The target is TonB from Sphingomonas, an energy transducer that powers nutrient uptake across the bacterial outer membrane.

Target sequence: MDETPPRWLRGRLNDGDYPGAVGEAGIHGTVTVKFMVWTDGRVRTCEILRSSGNPTLDDTTCRLIQKRFRYRPSLDADGHPVPAWLIENHEWVIQGG

The binder is an antibody Fv, starting from: VH: EVQLQQSGAELVKAGASVKLSCPASGLTFRDYSMHWVKQRPEQGLEWIGRIDPGYGYSKFDPKFQGKATITADTSSNTAYLQLSSLTSEDTAVYYCARIEPPGLAYWGQGTTLTVSS VL: DIQMTQSSSSFSVSLGDRVTITCKATEDIDEILAWYQQKPGSAPRLLISGASHLHTGVPSRFSGSGSGKDYTLSITSLQTEDVATYYCQQDMDSLYTFGGGTKLEIK

Predicted structure:
């Protein structure tokens, strides 16, 4: 199928989203997630593919993506919205560095 | 056609471990997470956890941390649930299920585990 | 962790009834909710995902609705094959939490 891929419109993870105890412990890492962009441009089903090394960072990433991220949905060859998977890496870095 | 053909019933003594299997066919095994769900007799469904077979990442409900281990073998397209230190509370039917986003669209027939004293 | 509550554990119903089953989350789950049907001796069957989207092959007498924390499953013109236990399930926090189930029994 000659689908047009989803296009990110808005939503991000910010330094202030670092879970408190995790940030205080100096924990950092990159999480790889897979999530589905629905036909309404909202994110459904978010799964961890590769852990950041910390389950709280992993869960926070998926929760915030599902809550905040919005896309123009993928379009099929006829221009109709269809669900599509995206895989993204999200890096959590130590604040103040 | 996706099919999840779970292993047969198990009778195991308390204190032992057991490993249940969920061979899958008719799917791209590496691409979708595999889930395990517990149901005690006359009780509701409890999600145990999942694994992403391609990346090997597994995630558990906190109630099953230390009790359950989930693994996958992509060469045989099989997901496994291992339960340790079995007690009478572990007597249940255990289902494997595969996500068809969004939702658990494919389910195995269930494996009955009976833990004897 | 997000908990899911189905306030009624069972209903006695008659054929042809309209039945409404409710499910409440402890926090906003943004319609990231599914409904399952389970008949005795069988595995659960996915009915609805995304709060309102009928899964392929599910009869149109089933519908889902809701937002925020409050969700419902409705069955219009109940049929004998609809006698089952119904579970809601959320995955907003990546923990696939089920409600306690609501059993339908025909008089």
């Amino acid at each position: 199928m000659d689908e047009t891929p989803p296009r990110w419109l808005r939503g991000r993870l910010n330094d202030g989203d670092y879970p408190g105890a995790v940030g205080e412990a100096g924990i950092h890492g990159t999480v790889t997630v897979k999530f589905m962009v629905w036909t309404d441009g909202r994110v459904r089903t978010c799964e961890i593919l590769r852990s950041s090394g910390n389950p709280t960072l992993d869960d926070t990433t998926c929760r915030l993506i599902q809550k905040r991220f919005r896309y123009r949905p993928s379009l099929d060859a006829d221009g109709h919205p269809v669900p599509a998977w995206l895989i993204e890496n999200h890096e959590w870095v130590i604040q103040g560095g | 056609e996706v099919q999840l053909q779970q292993s047969g019933a198990e009778l195991v003594k308390a204190g032992a471990s057991v490993k249940l299997s969920c061979p899958a066919s008719g799917l791209t095994f590496r691409d979708y997470s595999m889930h395990w769900v517990k149901q005690r007799p006359e009780q509701g469904l409890e999600w145990i956890g999942r694994i992403d077979p391609g990346y090997g990442y597994s995630k558990f409900d906190p109630k099953f941390q230390g009790k359950a281990t989930i693994t996958a073998d992509t060469s045989s397209n099989t997901a496994y649930l291992q339960l340790s230190s079995l007690t009478s509370e572990d007597t249940a039917v255990y289902y494997c299920a595969r996500i068809e986003p969004p939702g658990l669209a494919y389910w195995g027939q269930g494996t009955t585990l009976t833990v004897s004293s | 962790d997000i908990q899911m509550t189905q306030s009624s554990s069972s209903f006695s119903v008659s054929l042809g009834d309209r039945v409404t089953i409710t499910c409440k989350a402890t926090e906003d789950i943004d319609e990231i909710l599914a409904w399952y049907q389970q008949k005795p001796g069988s595995a659960p069957r996915l009915l609805i995902s995304g709060a309102s989207h009928l899964h392929t092959g599910v009869p149109s007498r089933f519908s889902g609705s809701g937002s925020g924390k409050d969700y419902t499953l409705s069955i219009t013109s109940l049929q004998t094959e609809d006698v089952a236990t119904y579970y809601c399930q959320q995955d907003m926090d990546s923990l696939y939490t089920f409600g306690g189930g609501t059993k339908l029994e025909i008089k």

The site spans several strands and a neighboring helix. The strands present hydrophobic side chains (Met36, Trp38, Leu49, Trp85) among charged ones (Arg42, Arg44, Glu47), while the helix offers Asp59, Arg63, Gln66 and Lys67.

Binder residues are labeled heavy or light, and unlabeled residues belong to TonB. Numbering is sequential along each chain. All structures and binding effects described here are computed predictions, not laboratory measurements.

## Variant 1

Light Asp30Tyr ranks far worse than the starting design. The aspartate holds Arg42 through a salt bridge and a backbone hydrogen bond. With tyrosine, the antibody cannot be placed reliably, so the lost charge pairing is only a likely cause.

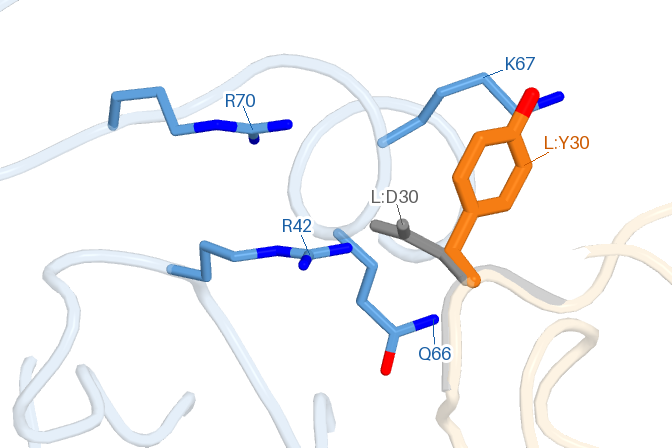
Light Asp30Tyr is overlaid on the earlier pose near Arg42 and Gln66, with the old side chain gray, the new one orange and target residues blue. Dashes in these pictures mark polar contacts in a single prediction; the text follows the consensus of the predictions, so the two can differ.

## Variant 2

With heavy Ser33Asn, predicted affinity falls. The serine hydrogen-bonds to Glu47, and the variant yields no dependable pose. Asparagine can also donate hydrogen bonds, but its larger amide may not suit the spacing.

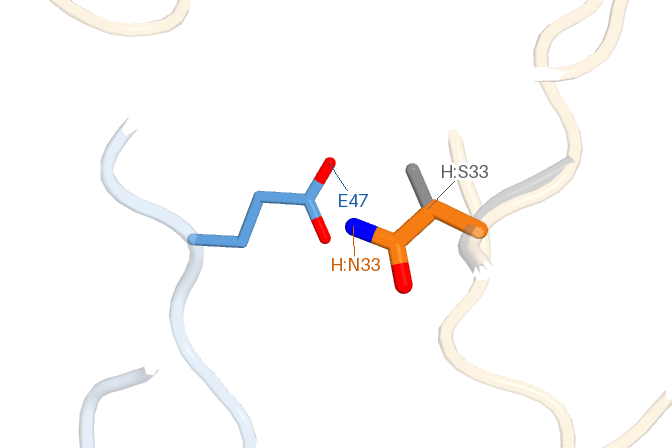
Heavy Ser33Asn is shown on the earlier pose beside Glu47.

## Variant 3

Heavy Ile99His is predicted to be very harmful. The isoleucine only grazes Thr45 and Glu47, and the variant's placement is uncertain, so contacts explain little. A polar ring might disturb the base of the heavy CDR3 loop.

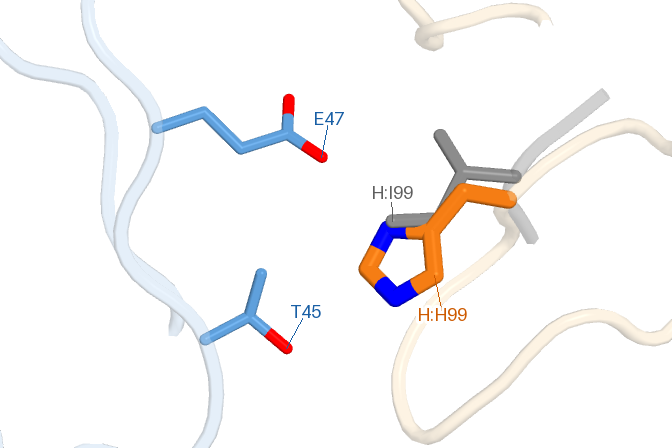
Heavy Ile99His appears with Thr45 and Glu47.

## Variant 4

With light Ile32Asn, predicted affinity rises sharply. Isoleucine merely rests against Gln66, whereas asparagine hydrogen-bonds to both Gln66 and Arg44, suggesting that this polar patch prefers a polar partner. Light Asp91 gains a backbone hydrogen bond to Gln66, while light Ser94 loses its bond to the Cys46 backbone. This variant becomes the working design, on which further replacements are made.

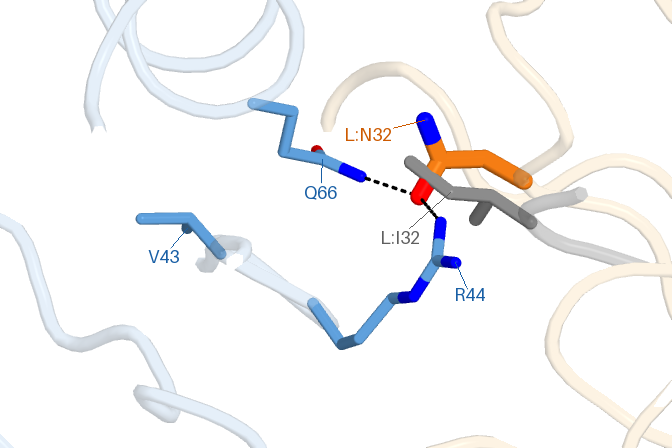
Light Ile32Asn is shown with Val43, Arg44 and Gln66.

## Variant 5

Heavy Asp31Gly + Tyr32Leu + Asp52Glu ranks far worse than the working design. The original residues supply, respectively, a backbone hydrogen bond to Lys34, packing against Trp85 and packing against Leu49. No trustworthy pose emerges, and the loss cannot be assigned to any one replacement.

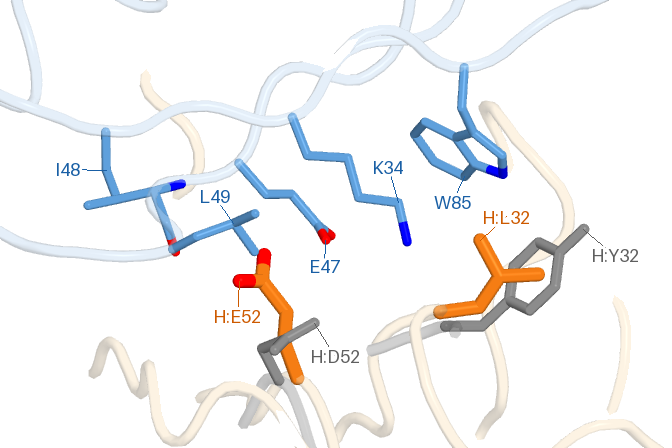
Heavy Asp52Glu and Tyr32Leu are overlaid on the earlier pose near Lys34, Glu47, Leu49 and Trp85.

## Variant 6

Heavy Tyr55Ile greatly reduces predicted binding. Both side chains lie against Leu49, so no missing partner explains the result. A broad ring may cover this strand surface better than a short, branched chain.

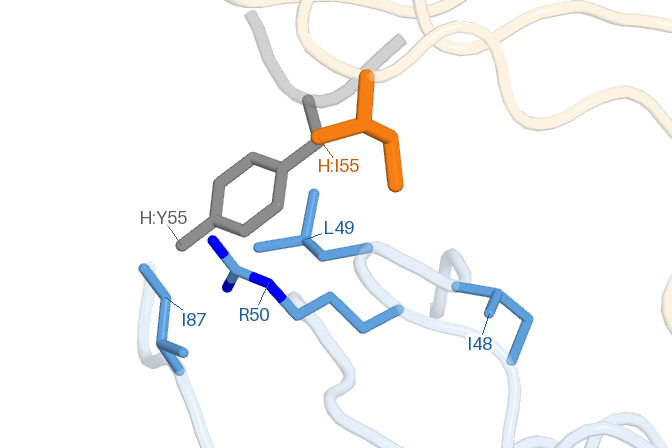
Heavy Tyr55Ile appears with Ile48, Leu49, Arg50 and Ile87.

## Variant 7

Light Tyr96Lys leaves predicted binding essentially unchanged and is not kept. The tyrosine's hydrogen bond to Glu47 disappears, and lysine only brushes Cys46. Light Asp91 gains a hydrogen bond to Thr45, and light Asp93 a salt bridge to Arg63. These may offset the contacts lost between heavy Lys59 and Asp59, light Asn32 and Gln66, and light Met92 and Lys67.

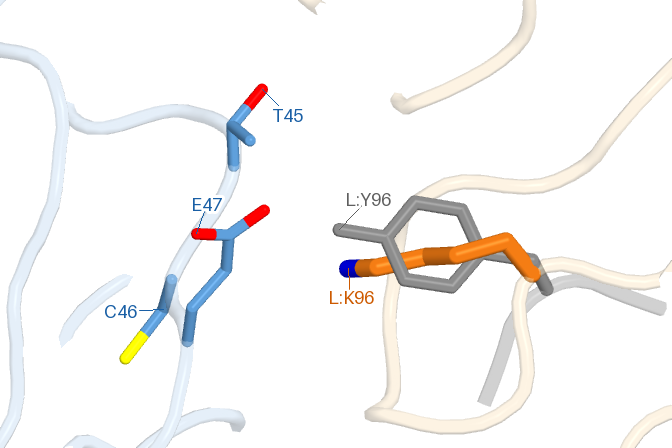
Light Tyr96Lys is shown with Thr45, Cys46 and Glu47.

## Variant 8

Light Tyr96Arg ranks about the same, so the working design stands. Arginine gives up the bond to Glu47 and scarcely reaches Thr45, while light Asn32 loses its bond to Gln66. Neither positive residue tried here pairs with Glu47: a nearby opposite charge does not guarantee a salt bridge.

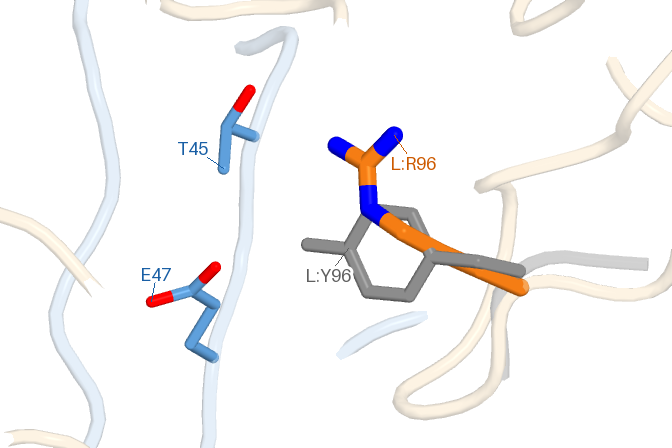
Light Tyr96Arg appears with Thr45 and Glu47.

## Variant 9

Heavy Ser33Thr + heavy Pro101Ser + light Tyr96Leu is predicted to be harmful. Threonine touches Glu47 without hydrogen-bonding, and leucine makes no lasting contact. Proline's packing against Met36, Thr45 and Trp85 dwindles to faint contact with Met36 and Trp38, amid gains and losses elsewhere. Losing hydrogen bonds to Glu47 from both chains is a plausible cost, though no replacement is isolated.

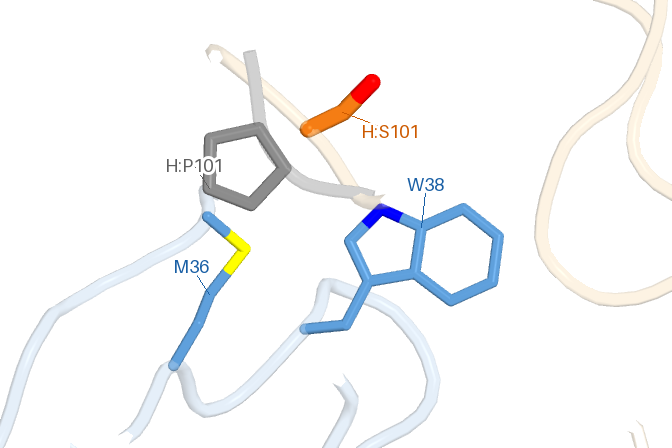
Heavy Pro101Ser is shown near Met36 and Trp38, with the old binder overlaid on the new pose.

## Variant 10

With light Ser94Trp, predicted binding is reduced. Serine sits loosely by Cys46, Ile48 and Asp59, whereas tryptophan lies against Trp38, Arg42 and Arg44 in a different binding pose. The bulky ring probably does not fit the original arrangement.

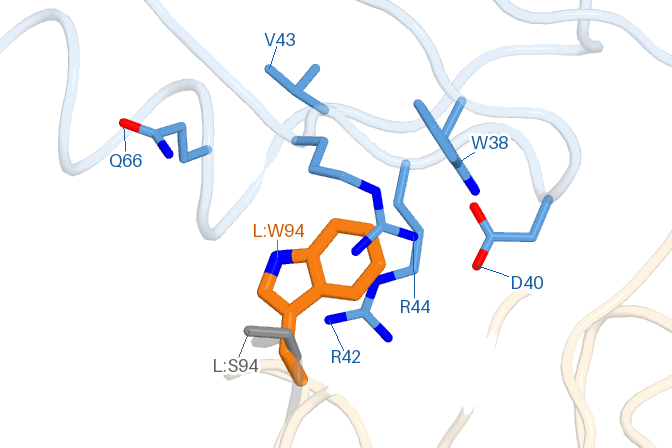
Light Ser94Trp is shown near Trp38, Arg42 and Arg44, with the old binder overlaid on the new pose.

## Variant 11

Light Gly50Asp ranks far worse. Glycine hardly meets Arg44, while aspartate packs against it and forms a salt bridge, and light Ser94 regains its bond to Cys46. However, light Glu31 loses its salt bridge to Arg42, light Asp91 its bond to Gln66, and light Met92 its packing with Lys67. Making room for a side chain here seems to cost more than the new pairing returns.

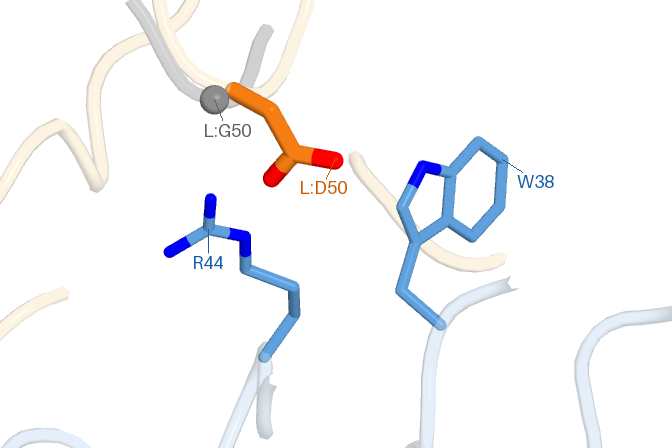
Light Gly50Asp appears with Trp38 and Arg44.

## Variant 12

Light Met92Phe improves predicted binding and joins the working design. Methionine leans on Lys67, whereas phenylalanine lies against Arg63 and Gln66 and bonds to Gln66 through its backbone. Long polar side chains have hydrocarbon stems that a flat ring can cover. This may outweigh the hydrogen bonds to Gln66 lost by light Asn32 and light Asp91.

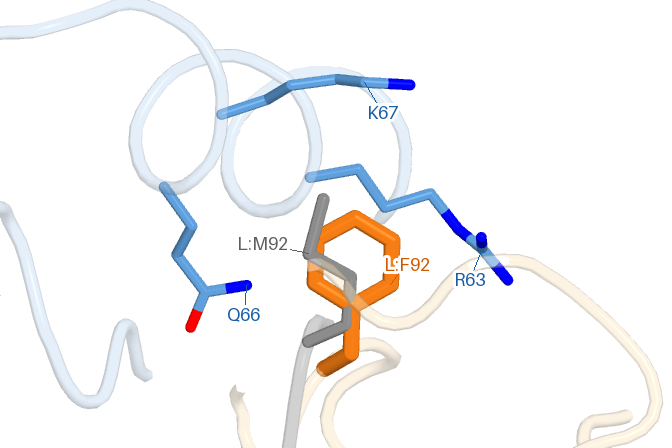
Light Met92Phe is shown with Arg63, Gln66 and Lys67.

## Variant 13

With heavy Asp52Leu, predicted affinity falls steeply. The aspartate touches Leu49 and sits near the like-charged Glu47, so removing its charge might seem attractive. Yet leucine packs against Glu47 instead, and heavy Arg50 loses its hydrogen bond to the Ile48 backbone, although light Asn32 regains Gln66. The aspartate may help position that heavy-chain arginine.

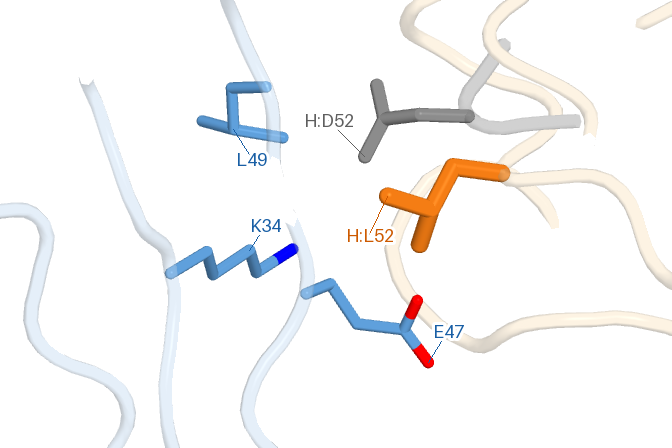
Heavy Asp52Leu appears with Lys34, Glu47 and Leu49.

## Variant 14

Heavy Tyr55Val is predicted to be very harmful. Tyrosine now spans the target's Leu49 and Arg50, but valine reaches only Leu49. Heavy Arg50 also loses its bond to Ile48, and heavy Asp52 its contact with Leu49. As with isoleucine, a smaller branched residue appears unable to stand in for the ring.

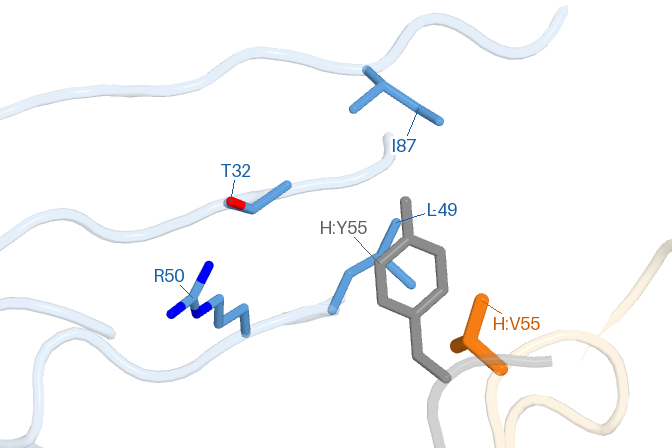
Heavy Tyr55Val is shown with target Thr32, Leu49, Arg50 and Ile87.

## Variant 15

Heavy Ile99Leu + heavy Pro101Ser + light His53Phe ranks better, and all three are carried forward. Leucine keeps the contact with Thr45 and adds Trp85, serine retains only Met36 of proline's partners, and phenylalanine lies against Trp38 as histidine does. Heavy Glu100 gains a backbone hydrogen bond to Trp85, heavy Pro102 reaches Met36, and heavy Tyr55 reaches Thr32. A closer fit over the hydrophobic patch may be responsible, but the credit belongs to the set.

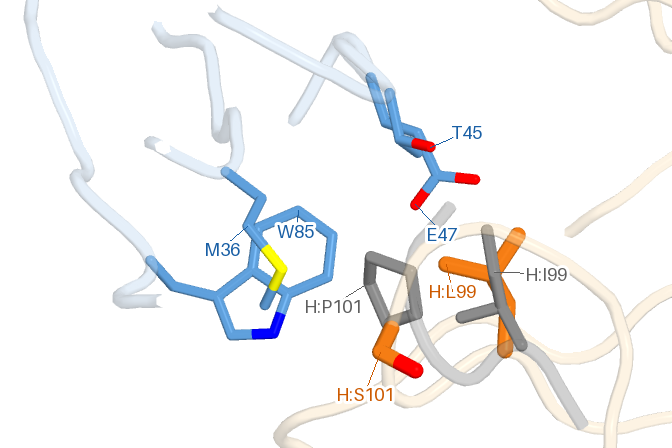
Heavy Pro101Ser and Ile99Leu appear with Met36, Thr45, Glu47 and Trp85.

## Variant 16

For heavy Tyr32Phe + heavy Glu100Ile + light Gly50Tyr, predicted binding is greatly reduced. In the working design, the glutamate's backbone bonds to Trp85, the tyrosine skims Lys34 and Trp85, and the glycine skims Arg44. The variant has no reliable pose. Crowding at light position 50 would agree with the earlier aspartate result, but either heavy replacement could also contribute.

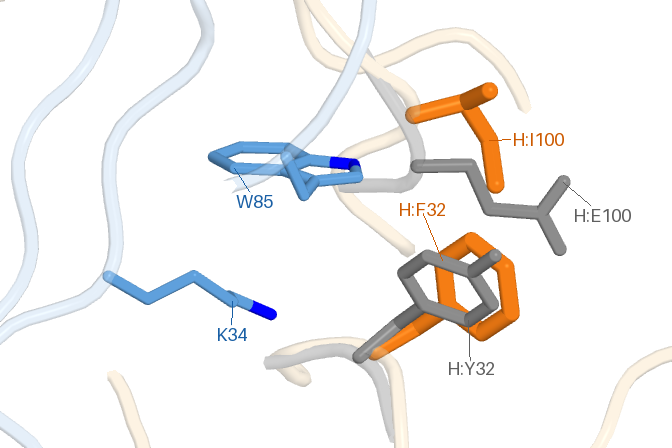
Heavy Tyr32Phe and Glu100Ile are overlaid on the earlier pose beside Lys34 and Trp85.

## Variant 17

Heavy Asp31Asn + heavy Tyr55Phe + light Phe53Glu ranks far worse. The antibody adopts another pose: heavy position 31 moves from Lys34 to Thr39 and Pro83, and heavy position 55 leaves the Leu49 patch for Met36, Trp38 and Arg44. Light position 53 loses Trp38 and finds no stable partner. Glutamate is probably a poor substitute for ring packing, though its effect cannot be separated from the others.

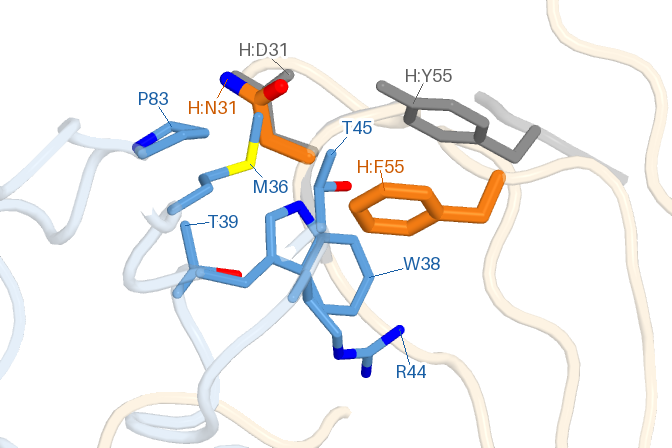
Heavy Tyr55Phe and Asp31Asn are shown near Met36, Trp38, Thr39, Arg44 and Pro83, with the old binder overlaid on the new pose.

## The resulting design and what TonB favors

The best design is variant 15, which carries heavy Ile99Leu + Pro101Ser and light Ile32Asn + His53Phe + Met92Phe. It ranks far better than the start, and its interface is predicted with confidence.

Final sequence: VH: EVQLQQSGAELVKAGASVKLSCPASGLTFRDYSMHWVKQRPEQGLEWIGRIDPGYGYSKFDPKFQGKATITADTSSNTAYLQLSSLTSEDTAVYYCARLESPGLAYWGQGTTLTVSS VL: DIQMTQSSSSFSVSLGDRVTITCKATEDIDENLAWYQQKPGSAPRLLISGASFLHTGVPSRFSGSGSGKDYTLSITSLQTEDVATYYCQQDFDSLYTFGGGTKLEIK

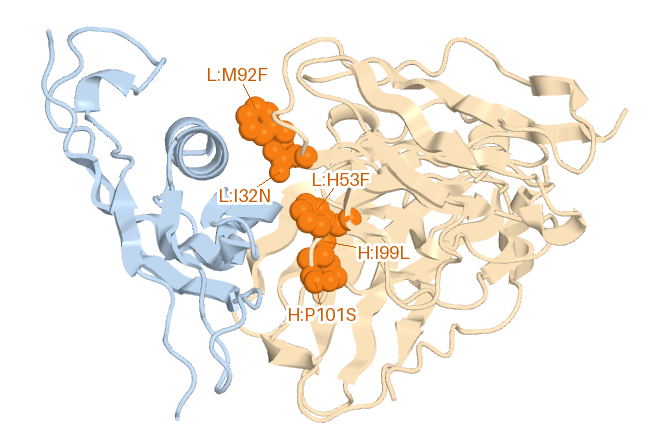
The final complex shows TonB in pale blue and the binder in pale orange, with changed side chains as orange spheres.

The predictions favor polar partners for the site's polar residues. Glu47 takes hydrogen bonds from heavy Ser33, heavy His35 and light Tyr96, plus a salt bridge from heavy Arg50, although the tyrosine can give way to lysine or arginine at little predicted cost. Acidic light Asp30 and light Glu31 meet Arg42, light Glu27 meets Arg63, and heavy Lys59 meets Asp59. Beside Gln66, light position 32 strongly favors asparagine over isoleucine.

For packing, they favor rings: tyrosine at heavy position 55 over Leu49, alongside heavy Tyr57, and phenylalanine at light position 92 against the helix. Heavy Leu99, heavy Ser101 and light Phe53 are supported as a group at the patch formed by Met36, Trp38 and Trp85.

The predictions argue against enlarging heavy Ser33, light Gly50 or light Ser94, putting a small branched residue at heavy position 55 or histidine at heavy position 99, and trading light Asp30 or heavy Asp52 for a bulky uncharged residue. A new salt bridge or a relieved repulsion is not enough by itself to raise predicted affinity, since the surrounding contacts can shift with it.